# Fitting a helical minibinder to an ArsR family protein

The site on this target, a putative regulatory protein of the ArsR family, posed a problem of mixed chemistry. Its helices presented alanines, valines and leucines close beside lysines and arginines, so a binder had to cover a greasy surface while leaving the neighboring charges either paired or in water.

Target sequence: MSMKDAVFSRDPDDVRAEPAPDLRPVEGPEADEDLARLAKALGHPTRVMILRRVRVRDGCTCTELVGELGLAQSTVSEHLRVLREAGLVHASEGEAPRNPYRADVHRLRRLKALVGSL

Starting minibinder, 89 residues: MVEELREMIRYAKRVKRRYGHRYSPERNREIDRKIRTLEEILEKLEEAGEEERKKLEKKYEDMADLLYVAILFSLDYLFDPSLEEEEHQ

This is the structural model for those sequences.
């Protein structure tokens, strides 16, 4: 397994969770903090729409999202920043605003587990 | 917050109307309950005077975000690739 796979796949403290489900607790102070951060990042319909497009296409640029959503580039960039800071998307190689963004499937799976504990 | 919550509710209802038929009656009842809770929060905000509204917004902001996300995950809206295909025709 490559170092990149080990770094991107799981909680940094759980480097041994190759193909295994995320076993981190879904309750408690750390989980609550994580859930709040993720829910706040998605508490806007536009950011949900962006995340879905980024996930479906296995990569979307800010330029493409601007054209599809009909929003100002600065608005789309800010939404992408919010999603990126929550760990829900990451930018691939390239220069903004033309570098593709991809959804972090493991972070989404974590969010689903956290929401399911409610 | 009032405008954002209206948009959240409208969007959640649209998604459920389009895709809710794919899920059990029990799951749909859970989704309806969460939507109703968002509507109740909106009603409280709309009835409140300006100062009380600000207090209620702080009180309910995180809960509204969590309910919204929970609705979307209950509909598999963020994960189901077949829903994405239907949207783009």
């Amino acid at each position: 397994m490559s170092m990149k796979d080990a770094v991107f796949s799981r909680d940094p403290d759980d480097v041994r969770a190759e193909p295994a489900p995320d076993l981190r607790p879904v309750e408690g102070p750390e989980a609550d903090e994580d859930l709040a951060r993720l829910a706040k990042a998605l508490g806007h319909p536009t950011r949900v729409m962006i995340l879905r497009r980024v996930r479906v296409r296995d990569g979307c640029t800010c330029t493409e999202l601007v054209g599809e959503l009909g929003l100002a580039q600065s608005t789309v960039s800010e939404h992408l920043r919010v999603l990126r800071e929550a760990g829900l998307v990451h930018a691939s190689e390239g220069e903004a605003p033309r570098n593709p963004y991809r959804a972090d499937v493991h972070r989404l799976r974590r969010l689903k587990a956290l929401v399911g504990s409610l | 917050m009032v405008e954002e919550l209206r948009e959240m509710i409208r969007y959640a209802k649209r998604v459920k109307r389009r895709y809710g038929h794919r899920y059990s009656p029990e799951r749909n009842r859970e989704i309806d309950r969460k939507i109703r809770t968002l509507e109740e929060i909106l009603e409280k905000l709309e009835e409140a005077g300006e100062e009380e509204r600000k207090k209620l917004e702080k009180k309910y902001e995180d809960m509204a975000d969590l309910l919204y996300v929970a609705i979307l995950f209950s509909l598999d809206y963020l994960f189901d690739p077949s829903l994405e295909e239907e949207e783009h025709q």

All structures and changes in binding described here were computed, not measured. Each variant was made by mutating the template, meaning the best binder up to that point, and was compared with it. Mutations were carried forward only when their variant became the new template.

## Helices 1 and 3

The first mutation, valine 69 to isoleucine, enlarged a helix 3 side chain that rested against the target's Ala39 and Leu111. The variant's predicted affinity decreased. It could not be placed reliably on the target, so its contacts were unknown, but the cost of a single added methylene suggested a snug fit around the valine.

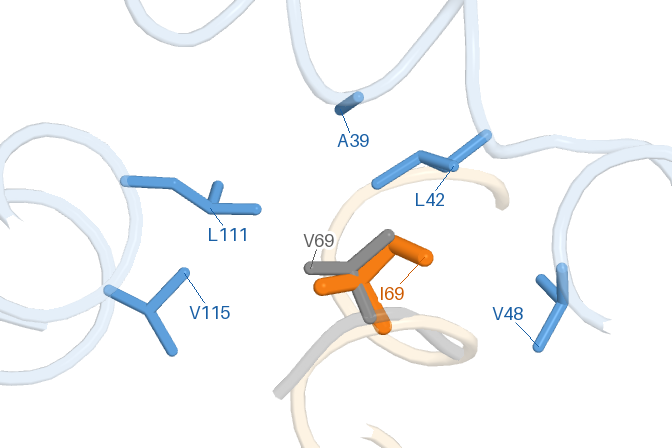
Valine 69 to isoleucine near target Ala39 and Leu111, with the old side chain gray, the new one orange and target residues blue. Only one of the repeated predictions is pictured each time, with dashes for its possible hydrogen bonds; some don't hold up in repeat predictions, and the text doesn't count them.

Methionine 8 to leucine, in helix 1, came with aspartate 65 to tryptophan, in helix 3. The old residues touched the target's Gly43 and Ala39, respectively. The pair was predicted to make a looser binder, and no dependable bound structure emerged. The indole may have been too bulky, though either mutation could have been responsible.

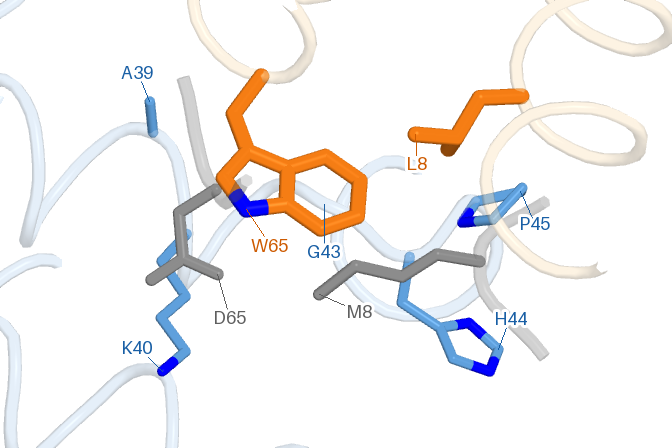
Aspartate 65 to tryptophan and methionine 8 to leucine, with target Ala39, Lys40 and Gly43.

Glutamate 7 to methionine altered a helix 1 residue that only grazed the target's Pro45. The modelled grip was about as tight as before, and the template stayed. Methionine did settle against the proline ring, but that contact was probably too peripheral to matter.

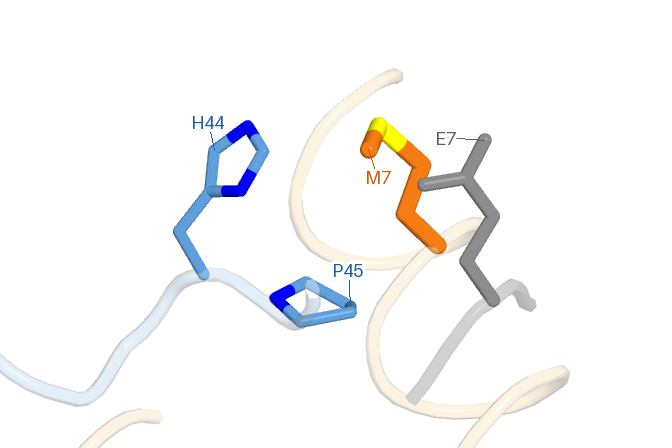
Glutamate 7 to methionine beside target His44 and Pro45.

Tyrosine 11 to methionine was combined with valine 69 to tyrosine. The binder's Tyr11 had lain across target Pro45, Val48 and Met49, while the valine met target Ala39 and Leu111. Introduced into the template, they produced a computed loss in binding and left the docking uncertain. Crowding at position 69 was plausible, as was a cost for removing the ring from helix 1.

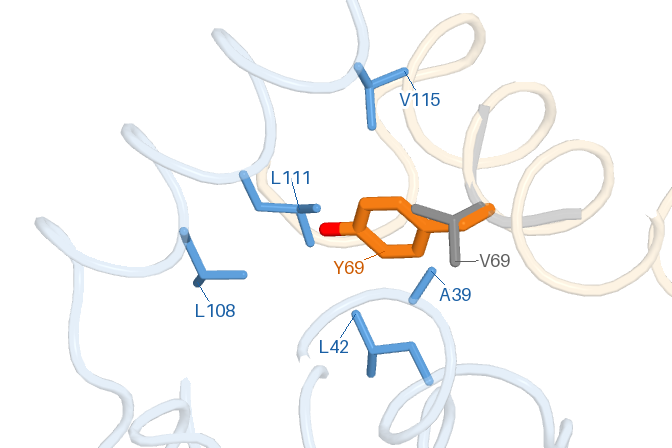
Valine 69 to tyrosine, overlaid on the template's pose, near target Ala39, Leu42 and Leu111.

Valine 69 to tryptophan, again facing target Ala39 and Leu111, was paired with leucine 83 to lysine, where helix 4 brushed target Arg52. Predicted affinity fell. With no trustworthy complex to inspect, the tryptophan was the natural suspect, since even isoleucine had been unwelcome there, but its effect was not isolated.

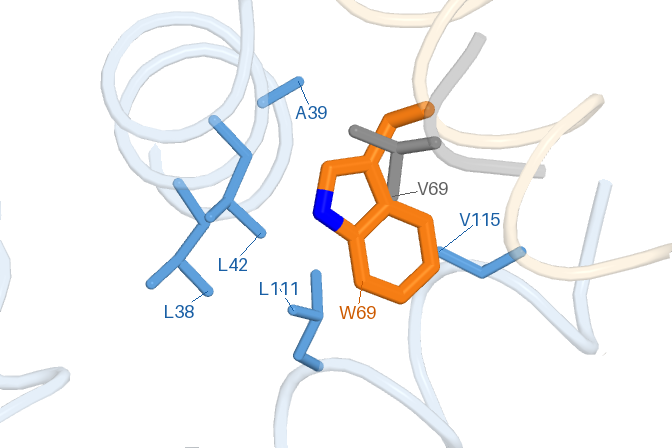
Valine 69 to tryptophan among target Ala39, Leu42, Leu111 and Val115.

## The end of helix 3 and the adjoining loop

Phenylalanine 73 to aspartate was made alongside leucine 78 to isoleucine. The ring had leaned on target Leu111 and Lys112, and the loop leucine had skimmed target Leu42, Val48, Leu51, Arg52 and Arg55. The result was expected to be a looser binder, with its placement unresolved. A carboxylate might have suited the lysine, but stripping its water beside a leucine would probably have cost more.

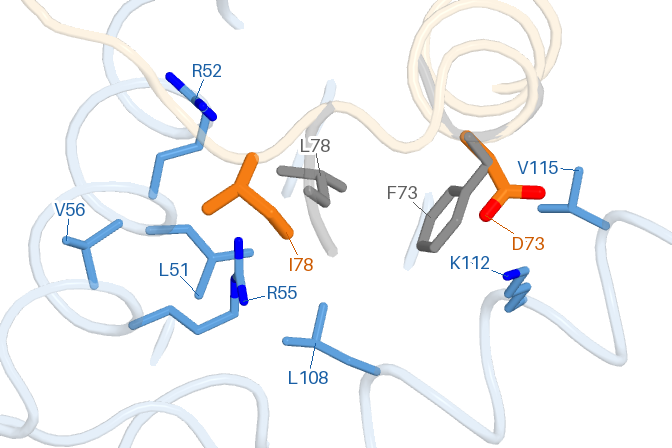
Phenylalanine 73 to aspartate and leucine 78 to isoleucine, superposed on the template's pose, with target Arg52, Arg55 and Lys112.

Leucine 72 to aspartate changed the helix 3 residue lying against target Val48. The predicted grip was looser than before. Although no bound geometry could be trusted, the chemistry offered a likely reason: a charge had replaced hydrocarbon opposite a side chain that could offer it no hydrogen bond.

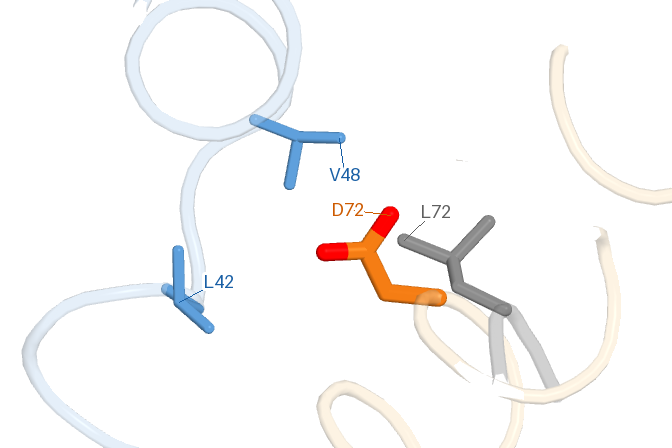
Leucine 72 to aspartate, laid onto the template's pose, facing target Leu42 and Val48.

Phenylalanine 73 to methionine and leucine 78 to alanine revisited the ring on target Leu111 and Lys112 and the lightly engaged loop leucine. Together they produced a predicted loss in binding, with no well-defined complex. Both replacements were nonpolar, which suggested that shape or volume mattered at one position at least.

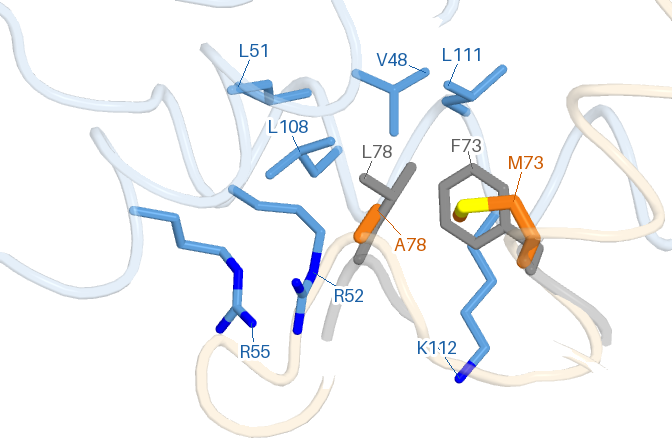
Phenylalanine 73 to methionine and leucine 78 to alanine, overlaid on the template's pose, near target Arg52, Leu111 and Lys112.

Valine 69 to isoleucine returned opposite target Ala39 and Leu111, now with tyrosine 77 to glutamate. This loop tyrosine had covered target Val48 and Arg52 and held the arginine through backbone and side-chain hydrogen bonding. Computed affinity decreased, and the binding mode was unclear. Isoleucine had been unfavorable alone, so all that followed was that an acid near the arginine did not rescue it.

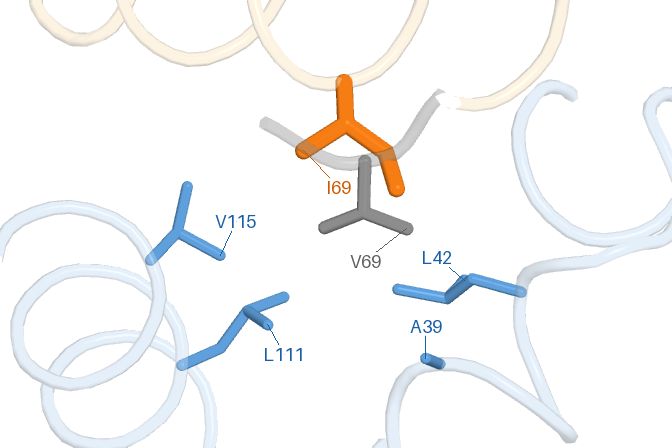
Valine 69 to isoleucine in the double variant, with target Ala39, Leu42 and Leu111.

Tyrosine 77 to phenylalanine, over target Val48 and Arg52, was joined by leucine 78 to glycine, at a residue in glancing contact with the same patch. The pair likely made a looser binder, by prediction, and gave no reliable arrangement on the target. The missing hydroxyl, a more flexible loop, or both could have accounted for it.

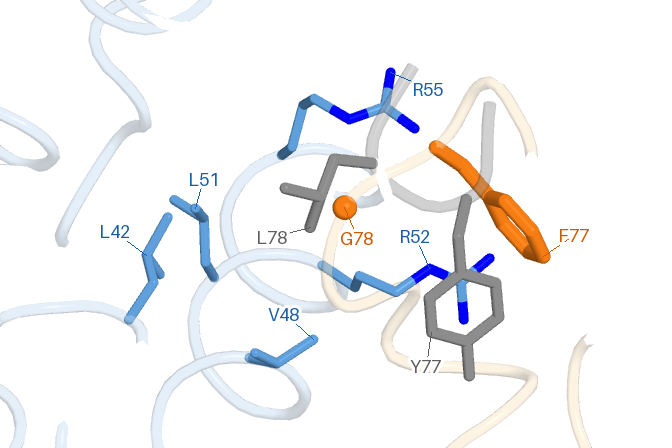
Tyrosine 77 to phenylalanine and leucine 78 to glycine, superposed on the template's pose, near target Val48, Arg52 and Arg55.

Aspartate 76 to asparagine neutralized the loop's salt-bridge partner for target Lys112, while leucine 78 to proline replaced the residue skimming the patch around target Arg52. The modelled grip was essentially unchanged, and the starting design remained the template. Asparagine hydrogen-bonded to the lysine, and proline brushed target Arg52 and Arg55. Binder Glu7 closed onto target Pro45 as binder Glu84 left target Val56. In this combination, neither the salt bridge nor the leucine seemed essential.

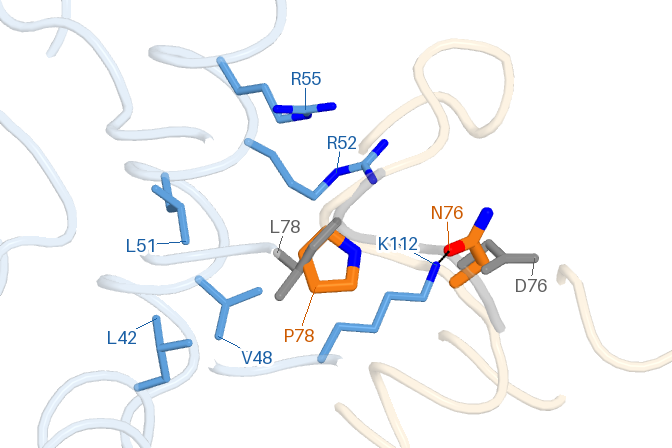
Aspartate 76 to asparagine and leucine 78 to proline, with target Arg52, Arg55 and Lys112.

## The loop opposite target Leu108 and Lys112

Phenylalanine 79 to leucine changed a loop residue that lay against target Leu108 and Lys112 and made a backbone hydrogen bond with target Arg55. It produced a large gain in predicted binding, and this variant became the template. Leucine kept all those contacts. Binder Asp80 gained a backbone hydrogen bond with target Arg52, and binder Pro81 met target Arg55, so the smaller side chain may have let the loop seat more closely. Farther off, binder Met8 moved from target Gly43 to Pro45, and binder Glu84 left target Val56.

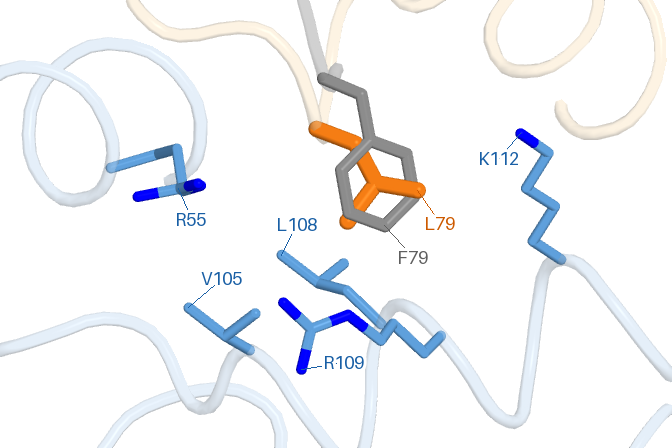
Phenylalanine 79 to leucine among target Arg55, Leu108 and Lys112.

Leucine 79 to tryptophan put an indole at that same contact with target Arg55, Leu108 and Lys112. Predicted affinity dropped sharply. Tryptophan touched target Leu108, Arg109 and Lys112, and binder Met8 regained target Gly43, but the backbone hydrogen bonds at binder positions 79 and 80 were gone. The bulk probably propped the loop away from the target's Arg52 and Arg55.

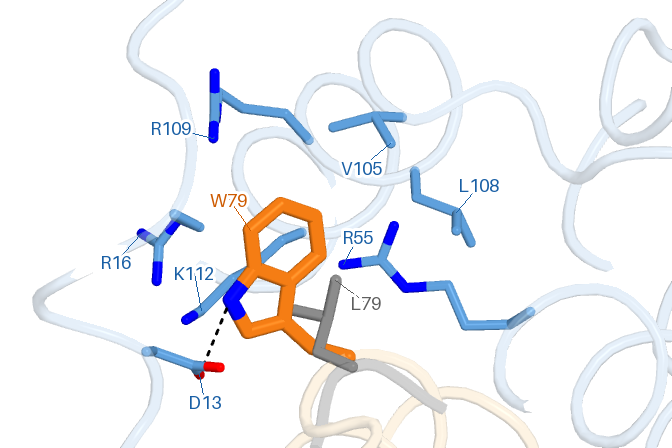
Leucine 79 to tryptophan with target Arg55, Leu108, Arg109 and Lys112.

Aspartate 65 to asparagine came with leucine 79 to aspartate. In this template the old aspartate touched target Ala39, Lys40 and Gly43, and the leucine held target Arg55, Leu108 and Lys112. The pair was predicted to make a tighter binder, and both mutations entered the template.

Binder Asn65 stayed on target Ala39 and Lys40. Binder Asp79 gave up target Arg55 and Leu108 but formed a salt bridge with target Lys112, while binder Asp76 lost its own bridge and binder Asp80 its backbone hydrogen bond. A compact, well-placed charge may have outweighed those losses, although the asparagine could equally have contributed.

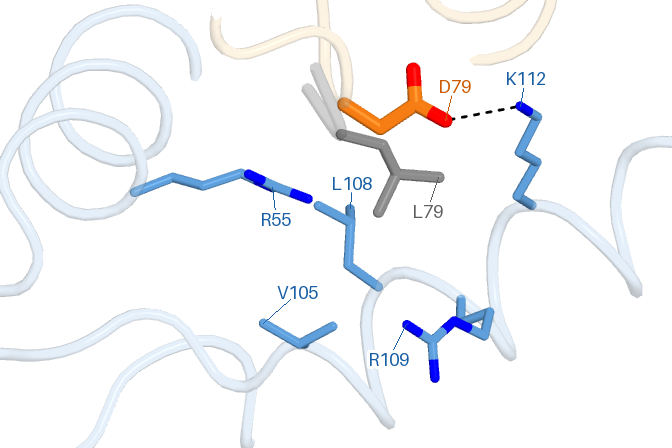
Leucine 79 to aspartate near target Arg55, Leu108 and Lys112.

## Helix 4 and the surroundings of target Arg52

Asparagine 65 to valine, against target Ala39 and Lys40, was paired with glutamate 84 to methionine in helix 4. The glutamate now rested on target Arg52 and Val56 and formed a salt bridge with the arginine. The computed grip was far looser than before. Methionine spread over target Arg52, Arg53 and Val56 without replacing the charge, and valine kept only target Ala39. Binder Leu66 and Tyr68 also lost target Ala39 and Leu42, respectively, so both the broken ion pair and a disturbed helix 3 were plausible causes.

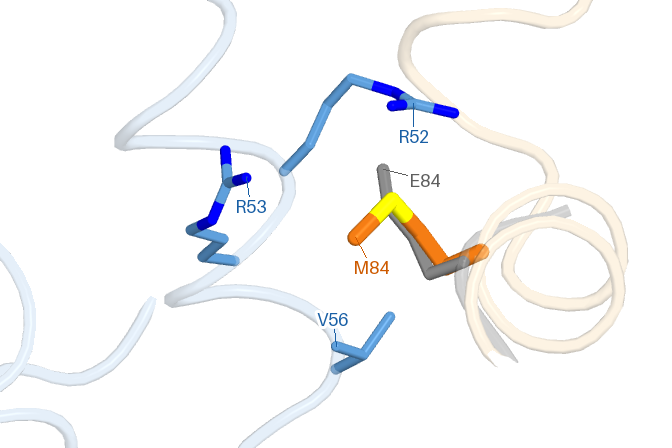
Glutamate 84 to methionine beside target Arg52, Arg53 and Val56.

Leucine 83 to lysine and histidine 88 to valine changed helix 4 residues that scarcely reached target Arg52 and Arg53, respectively. Predicted affinity was roughly maintained, and neither was kept. The binder shifted on the target: its Lys83 made a backbone hydrogen bond with target Arg52 and its Val88 found target Pro45 and Met49, while its Tyr11 lost target Val48. The gains and losses perhaps cancelled.

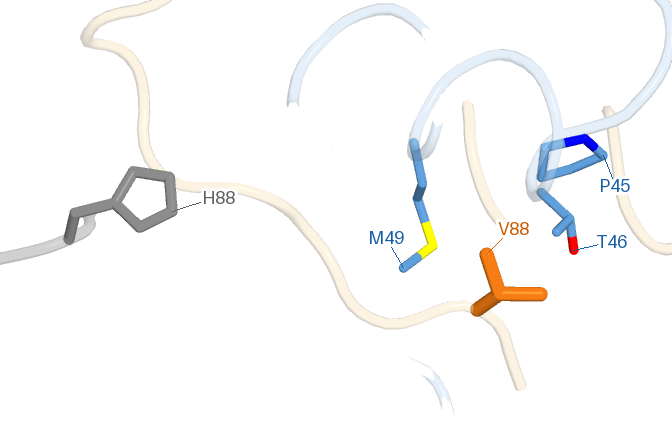
Histidine 88 to valine, with the old binder laid onto the new pose, near target Pro45, Thr46 and Met49.

Tyrosine 77 to glutamine replaced the loop residue that covered target Val48 and Arg52 and hydrogen-bonded to the latter. It was predicted to make a much looser binder. Glutamine preserved both the hydrogen bonding and the packing with the arginine, but no longer reached the valine. Polar contacts alone therefore seemed insufficient, and the ring probably earned its place as a rigid cover for nonpolar surface.

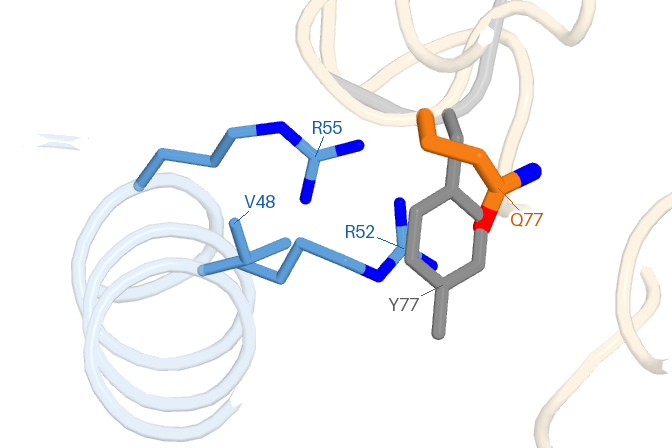
Tyrosine 77 to glutamine with target Val48, Arg52 and Arg55.

## Helix 3 along target Leu35 to Gly43

Leucine 66 to isoleucine accompanied tyrosine 68 to phenylalanine. The leucine had touched target Leu35, Ala39 and Leu118, and the tyrosine target Leu42, Gly43 and Val48. The modelled grip was tighter than before, and this variant became the template. Phenylalanine kept the tyrosine's partners and added target Pro45, isoleucine retained only target Leu35, and binder Asp62 came to rest on target Ala36. Shedding the hydroxyl may have suited this nonpolar patch, but the two mutations could not be separated.

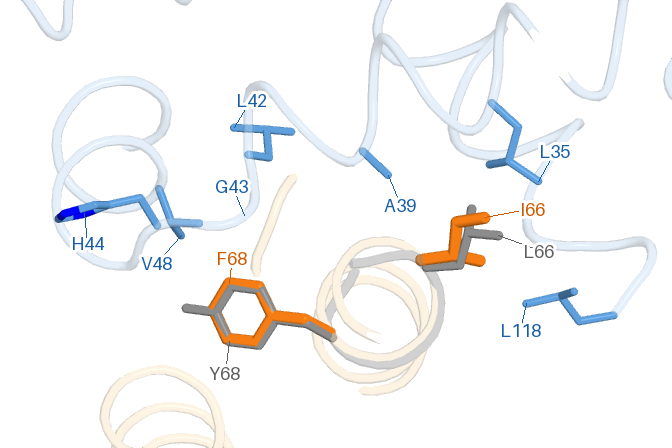
Leucine 66 to isoleucine and tyrosine 68 to phenylalanine, with target Leu35, Leu42, Gly43 and Val48.

Asparagine 65 to isoleucine placed a hydrocarbon where the amide had met target Ala39 and Lys40. Introduced into the template, it produced a loss in predicted binding. Isoleucine kept both contacts and added target Gly43, yet its neighbors suffered: binder Glu61 lost its salt bridge to target Lys40, and binder Asp62 and Phe68 parted from target Ala36 and Leu42, respectively. As with valine here, a β-branched side chain may have unsettled the seating of helix 3.

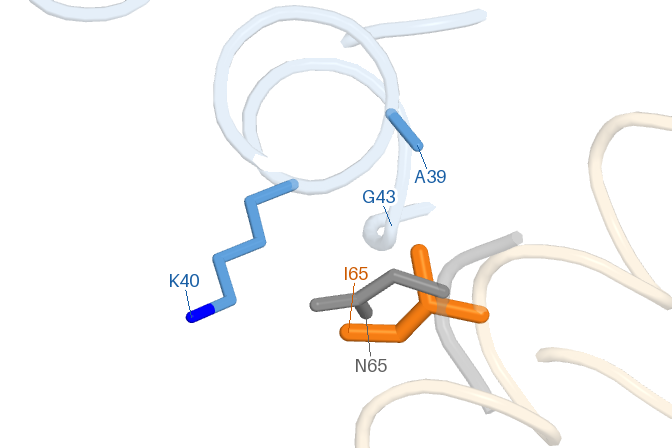
Asparagine 65 to isoleucine beside target Ala39, Lys40 and Gly43.

## The interface as a whole

The best design differed from the start by aspartate 65 to asparagine, leucine 66 to isoleucine, tyrosine 68 to phenylalanine and, by way of leucine, phenylalanine 79 to aspartate. It was predicted to bind far better than the start, with a confidently modelled interface.

Final sequence: MVEELREMIRYAKRVKRRYGHRYSPERNREIDRKIRTLEEILEKLEEAGEEERKKLEKKYEDMANILFVAILFSLDYLDDPSLEEEEHQ

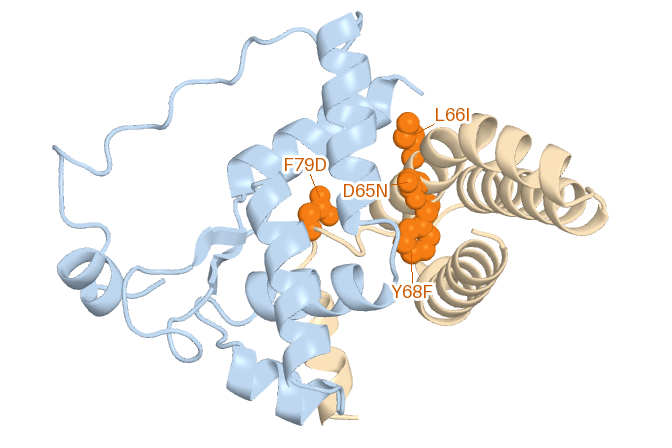
The whole final complex, with the target pale blue, the binder pale orange and side chains that differ from the start as orange spheres.

The predictions favored a closely fitted nonpolar face on the binder's helix 3: a small Val69 against target Ala39 and Leu111, Leu72 on target Val48, and Phe73 across target Leu108, Leu111 and Lys112. Binder Ile66 and Phe68 were favored as a pair. Binder Tyr11 covered the patch around target Pro45, and the clearest case for an aromatic ring was binder Tyr77, which spanned target Val48 and Arg52 while hydrogen-bonding to the arginine.

Around that face, the predictions preferred compact side chains and partners for the target's charges. In the final model, binder Asn65 lay against target Lys40, which paired with binder Glu61, and binder Asp79 bridged to target Lys112 with the backbone hydrogen bond to target Arg55 restored. Leucine also served well at position 79. The things to avoid in the binder were extra bulk at 69, an acid at 72, loss of the ring at 77, large aromatics at 79 and β-branched hydrocarbons at 65, and, on the weaker evidence of paired mutations, replacing Phe73 or removing the charge at 84.